Nanobody design against a bacterial four helix bundle protein

Target sequence: MTELVPMDGHGTHHMAMAPRRRRNLLHQLDVYRCALQLYQAVRRIVSYFPRGEADLRSQMRRASRSVPFNIGEGVGKRGNARAASYEIALGETKEIIVALDCVEIDKLAPFEEVIAAQDLADRCAAMLTKLIGSVDRGRTP

Starting nanobody, numbered sequentially rather than by an antibody scheme: QVQLQESGGGLVQAGGSLRLSCAASGNTFSYWAMGWYRQAPGKEREFVAAISYNGRTKYADSVKGRFTISRDNAKNTVYLQMNSLKPEDTAVYYCASFPVKYWGQGTQVTVSS

Computed backbone of the complex, before any changes:
Amino acid sequence: MTELVPMDGHGTHHMAMAPRRRRNLLHQLDVYRCALQLYQAVRRIVSYFPRGEADLRSQMRRASRSVPFNIGEGVGKRGNARAASYEIALGETKEIIVALDCVEIDKLAPFEEVIAAQDLADRCAAMLTKLIGSVDRGRTP
Amino acid sequence: QVQLQESGGGLVQAGGSLRLSCAASGNTFSYWAMGWYRQAPGKEREFVAAISYNGRTKYADSVKGRFTISRDNAKNTVYLQMNSLKPEDTAVYYCASFPVKYWGQGTQVTVSS
């Protein structure tokens, strides 16, 4: 089956915390939105894996969930505790970057899907790096 | 959210060239990978070419050396330069985005002998 039109309920609808109006500032953060897009991309990528790649599939699922989780935790903290949560999110994002390199080398998913996820992971890492630097200067993003 | 519009298809003689364009609206899309696919009557859709936001490319073996994919991020547009066209390149060509899949409506390319 081919997907010739935008999927109203495809992943994005299910991954959005709700299509309705949101009062939570977390959903307004670009880094959190990017992290959810990365999670969605990874979930689709691991669905292509053959059975012999269960360990890599599990590692990538865990890491991709951990990124938005730690961003959410960091938003509720201040100072060093906030930075520590963002640093964990950054580390998990870098783990995903490494895993995507392995996926590309081993050709475990379509090239176009892998490079899109790599671009998202790079963007997420860049935003997290900026957020960590912002906290170090004493300003909360 | 994201809309994709292909253009540049048409009728061309074998050996000729065409340049397809895919304009994206919705901006978030321009940070993602883009691809071209094609579907001939009675056949399944097949991959033609893809390009990442950062310019990495891949081509189907059947088009390597003849087709070039490129992008202009300032215009949110992806191009497919098709040279040395063959009748077997005849198909509806579709632009697609990744990882969130949006599809254009397609543009017909017909290559005559």

All structures and outcomes here were predicted by computation, and none was measured.

1. Y53D, in CDR2, ranked lower than the starting design, which remained the incumbent. The mutation traded an aromatic ring for a short acidic side chain. Neither nanobody could be placed reliably on the target, so there were no contacts to explain the drop.

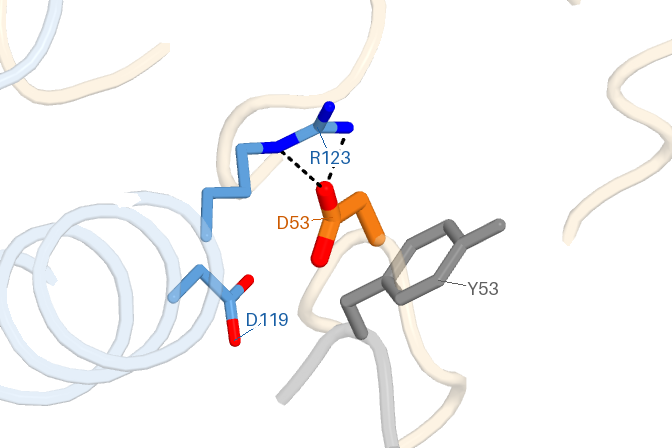
Y53D near target D119 and R123, with the old side chain gray, the new one orange and target residues blue. Each close-up shows one of several predicted models, with close polar atoms joined by dashes; the description keeps to bonds found in a majority of the models.

2. With T28S in CDR1, predicted affinity was essentially unchanged, and the incumbent stayed. Serine kept the hydroxyl and gave up only a methyl group. The binding position remained uncertain.

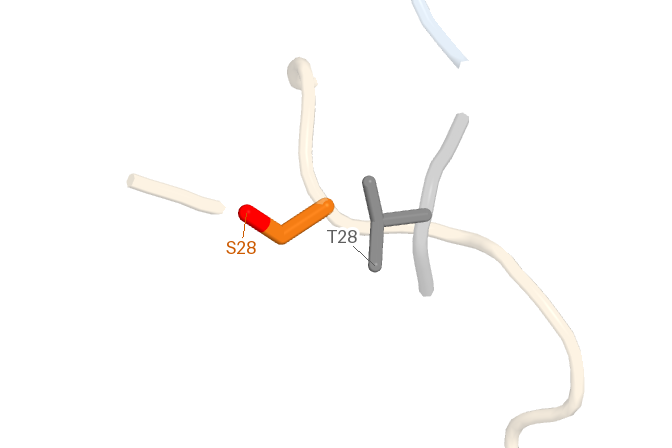
T28S, with the old binder overlaid on the new pose and no target residue close enough to draw.

3. The CDR3 pair F98R/Y102F ranked lower and was dropped. It put a positive charge in place of one aromatic ring and removed the hydroxyl from another. With no dependable model of the complex, the loss could not be traced to either mutation.

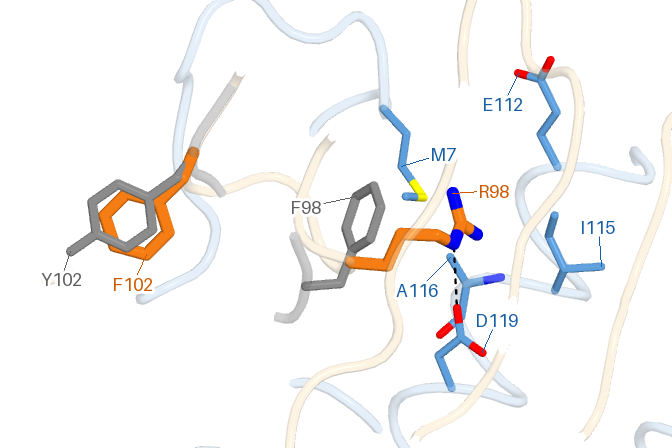
F98R/Y102F near target M7, E112, I115, A116 and D119, with the old binder overlaid on the new pose.

4. R56H, in CDR2, lowered predicted affinity and was not kept. Histidine is shorter than arginine and mostly uncharged at neutral pH, but the placement was again too uncertain to show whether that mattered.

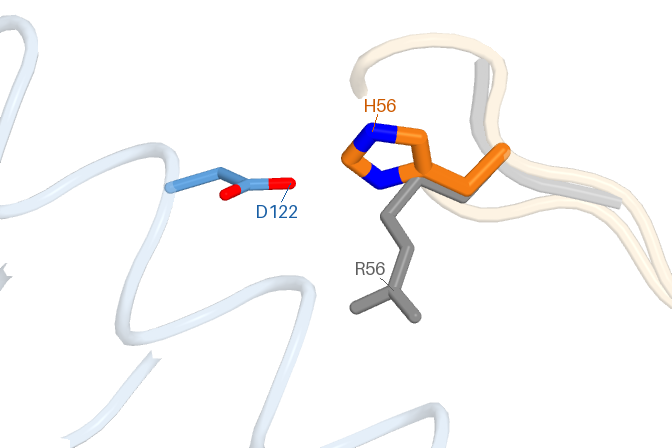
R56H near target D122, with the old binder overlaid on the new pose.

5. W32P, in CDR1, ranked about level with the incumbent and was set aside. The tryptophan had no well-defined position on the target, and the small, rigid proline formed no lasting contact.

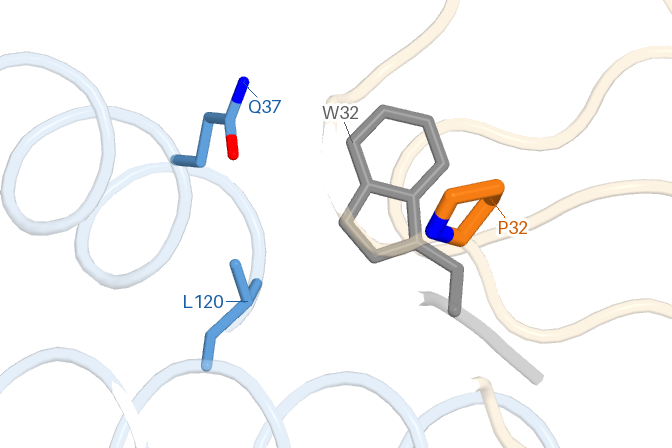
W32P with target Q37 and L120.

6. For F98L, in CDR3, predicted affinity was lower, leaving the starting design in place. Leucine kept the position hydrophobic with less bulk. Neither version settled on the target, so the cause was unclear.

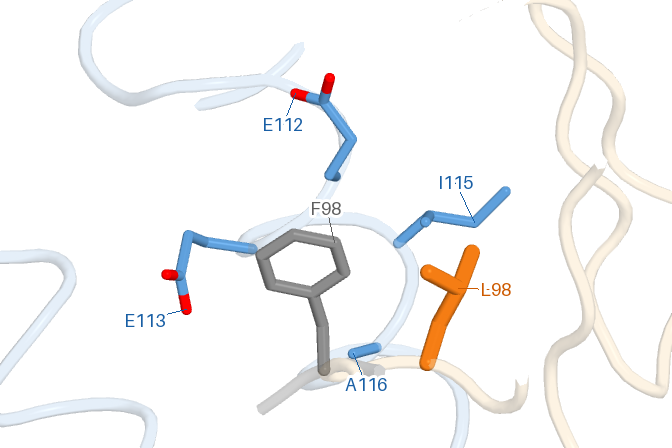
F98L with target E112, E113, I115 and A116.

7. K58G, in CDR2, ranked higher and became the incumbent. The nanobody now took up a definite position, with G58 just grazing target F111. Removing the long, charged lysine probably made room for this face of the nanobody to approach the aromatic ring.

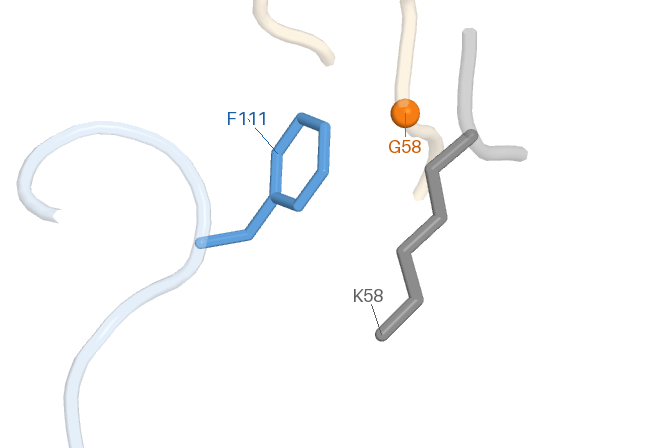
K58G with target F111.

8. T57A/F98L, spanning CDR2 and CDR3, raised predicted affinity, and both mutations were carried forward. Binder position 57 brushed target F111 before and after. F98 had rested against target E112, whereas L98 only skimmed E112 and A116. The nanobody shifted, losing a hydrogen bond from its Y37 to target E112 and gaining one from its A33 backbone to target D119. The new seating may have been the benefit, but neither mutation could be credited alone. F98L had ranked lower in candidate 6, so its effect either depended on its surroundings or was outweighed here.

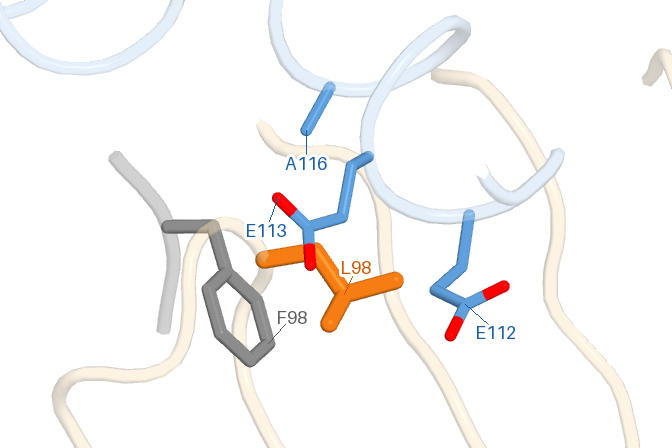
F98L with target E112, E113 and A116.

9. Predicted affinity was higher with P99V in CDR3, and this candidate took over as incumbent. Valine lay against target A116 and L120, as proline had, and suited that nonpolar helical surface. The new contacts appeared in CDR1 as the nanobody moved again: its F29 met target C34 and Q37, and its W32 settled against target D119. Releasing proline's backbone constraint may have allowed the loops to seat more fully.

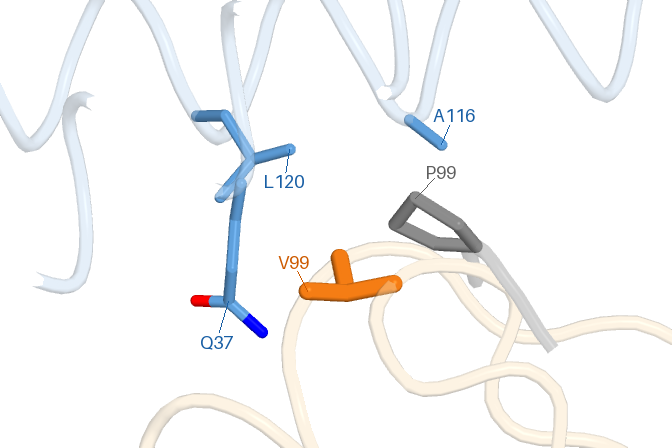
P99V with target Q37, A116 and L120.

10. W32A/A57T, a CDR1 mutation paired with a CDR2 reversion, ranked lower and was discarded. Binder W32 had covered target D119 and R123, while alanine reached only D119. Position 57 kept its faint contact with target F111. Lost surface at 32 was a plausible cause, although the restored threonine could also have contributed.

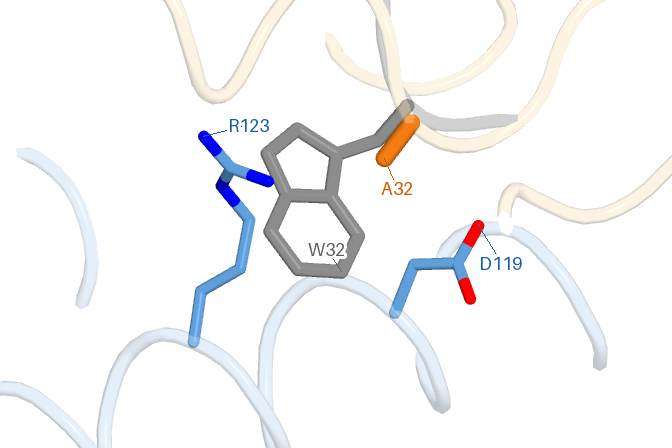
W32A near target D119 and R123, with the old binder overlaid on the new pose.

11. W32L, in CDR1, ranked above the incumbent and replaced it. Leucine kept the contact with target D119 and exchanged R123 for L120, while binder F29 gave up target Q37 and gained M127. Both new partners were hydrophobic, which suggested a better nonpolar fit along this helix. Alanine had also lost R123 in candidate 10, but without reaching L120.

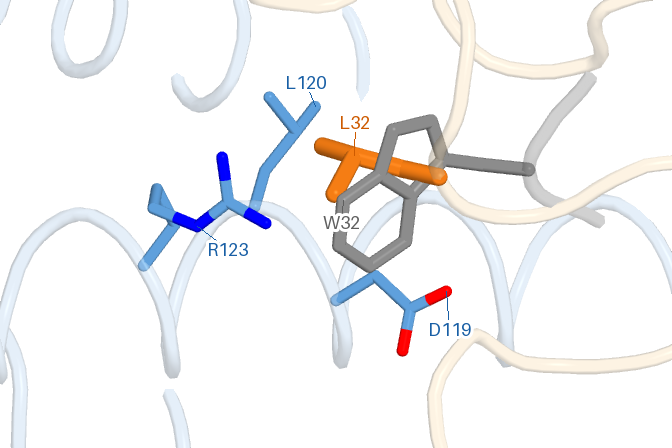
W32L with target D119, L120 and R123.

12. Y102I, in CDR3, made no appreciable difference to predicted affinity and was not adopted. Tyrosine had leaned on target V5, and isoleucine leaned on M7 instead. One hydrophobic contact with the target's N-terminal loop apparently served as well as the other.

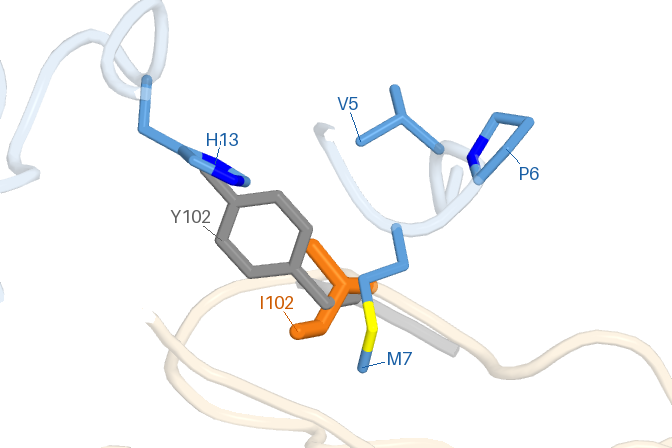
Y102I with target V5, P6, M7 and H13.

13. The CDR3 mutation L98I ranked about the same, so the incumbent kept its leucine. Isoleucine held the contact with target E112 and added A116. The two side chains are alike in size and hydrophobicity, and the extra contact brought no evident gain.

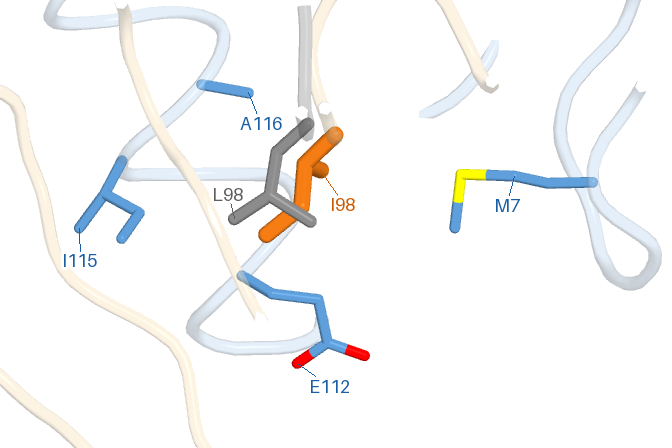
L98I with target M7, E112, I115 and A116.

14. Predicted affinity held steady with Y53L in CDR2, and the incumbent stood. Both residues hydrogen-bonded to target D119 through the backbone, which probably explained why the ring was dispensable. That did not make every side chain acceptable, since aspartate had ranked lower in candidate 1, before the nanobody had a defined position.

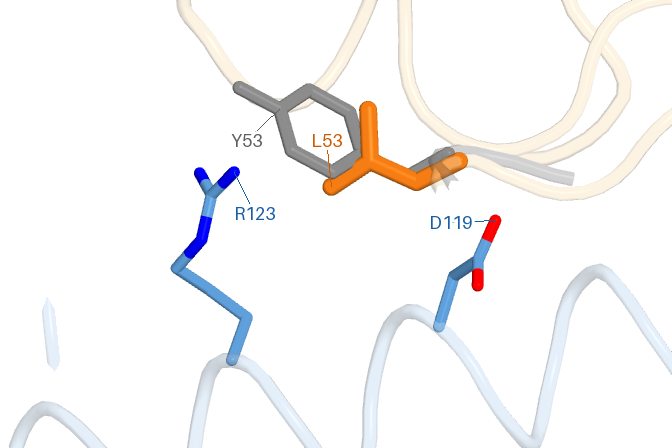
Y53L with target D119 and R123.

15. G58F, in CDR2, ranked lower and was rejected. Where glycine had only grazed target F111, phenylalanine pressed against F111 and I115. Binder Y37, F47 and L98 also gained contacts, with target M1, F111 and I115 respectively. However, binder A50 lost target F111 and E112, and binder S52 lost I115. The ring seemed to prop CDR2 away from the helix. Together with the lysine result, this suggested that bulk at 58 was unwelcome even when hydrophobic.

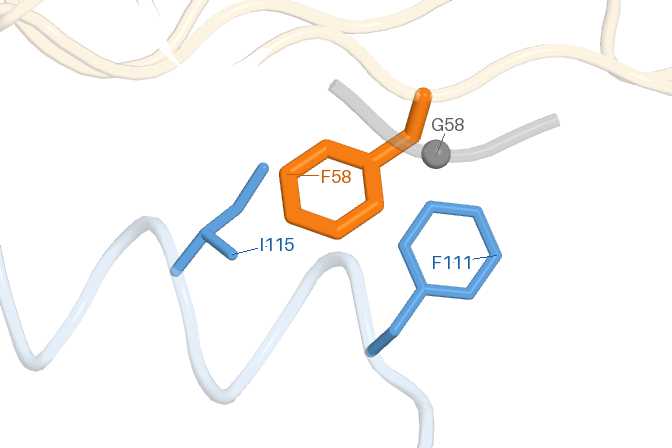
G58F with target F111 and I115.

16. With L32E/R56G, in CDR1 and CDR2, predicted affinity was far lower, and the incumbent was retained. Binder L32 had nestled against target D119 and L120, whereas glutamate lost L120 and hardly reached D119, a like charge. Binder R56 had formed a salt bridge with target E104 and a hydrogen bond with Q118, and glycine kept neither. Binder F29 also lost target R33 and M127, and binder K101 came away from target R44. Either mutation could have done much of the damage, and this candidate did not separate them.

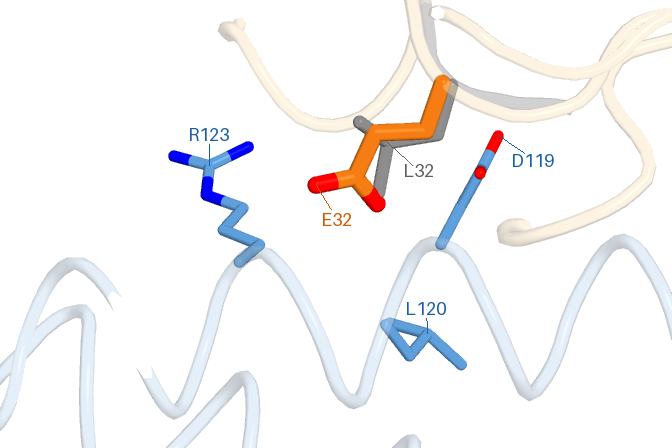
L32E with target D119, L120 and R123.

The best design overall was candidate 11, carrying W32L/T57A/K58G/F98L/P99V. It ranked far higher than the start and had a confidently predicted interface.

Final sequence: QVQLQESGGGLVQAGGSLRLSCAASGNTFSYLAMGWYRQAPGKEREFVAAISYNGRAGYADSVKGRFTISRDNAKNTVYLQMNSLKPEDTAVYYCASLVVKYWGQGTQVTVSS

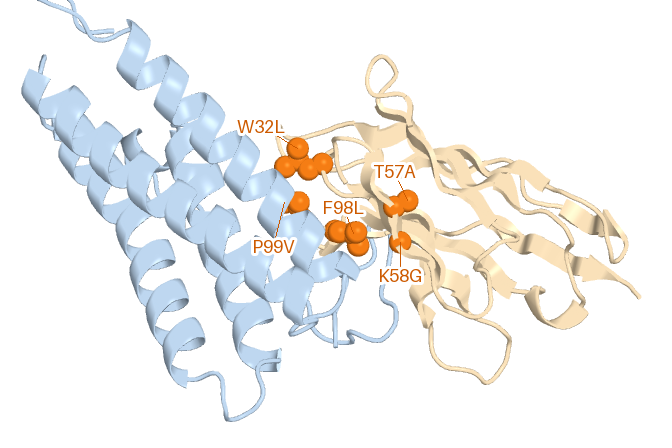
The final complex, with the target pale blue, the binder pale orange and side chains that differ from the start as orange spheres.

The predictions favored a binder lying closely along the target helix from F111 to M127. Medium-sized hydrophobic side chains suited its middle, with binder L32 and V99 sharing target L120. Binder F29 extended the nonpolar contact to target M127 and to D30, R33 and C34 on another helix. Small residues, binder A33, A50 and S52, fitted against the target's F111 to A116 stretch, while binder F47 and L98 met target E112. Glycine was the preferred residue among those tried at binder position 58.

Polar contacts held this surface in the model. Target D119 hydrogen-bonded to the backbone of binder A33 and Y53, and binder W103 paired backbone to backbone with target V5 and M7. Long basic side chains matched the target's glutamates: binder R56 reached E104 as well as Q118, and binder K101 reached E113 despite lying near the like-charged target R44. Leucine at binder position 53 and isoleucine at 98 or 102 were tolerated without gain.

The predictions argued against bulk at binder position 58 and against replacing R56. They also disfavored alanine or an acid at 32, though both were tried only alongside another mutation. Added contacts were of no predicted benefit when they came at the cost of CDR2's close fit to the helix.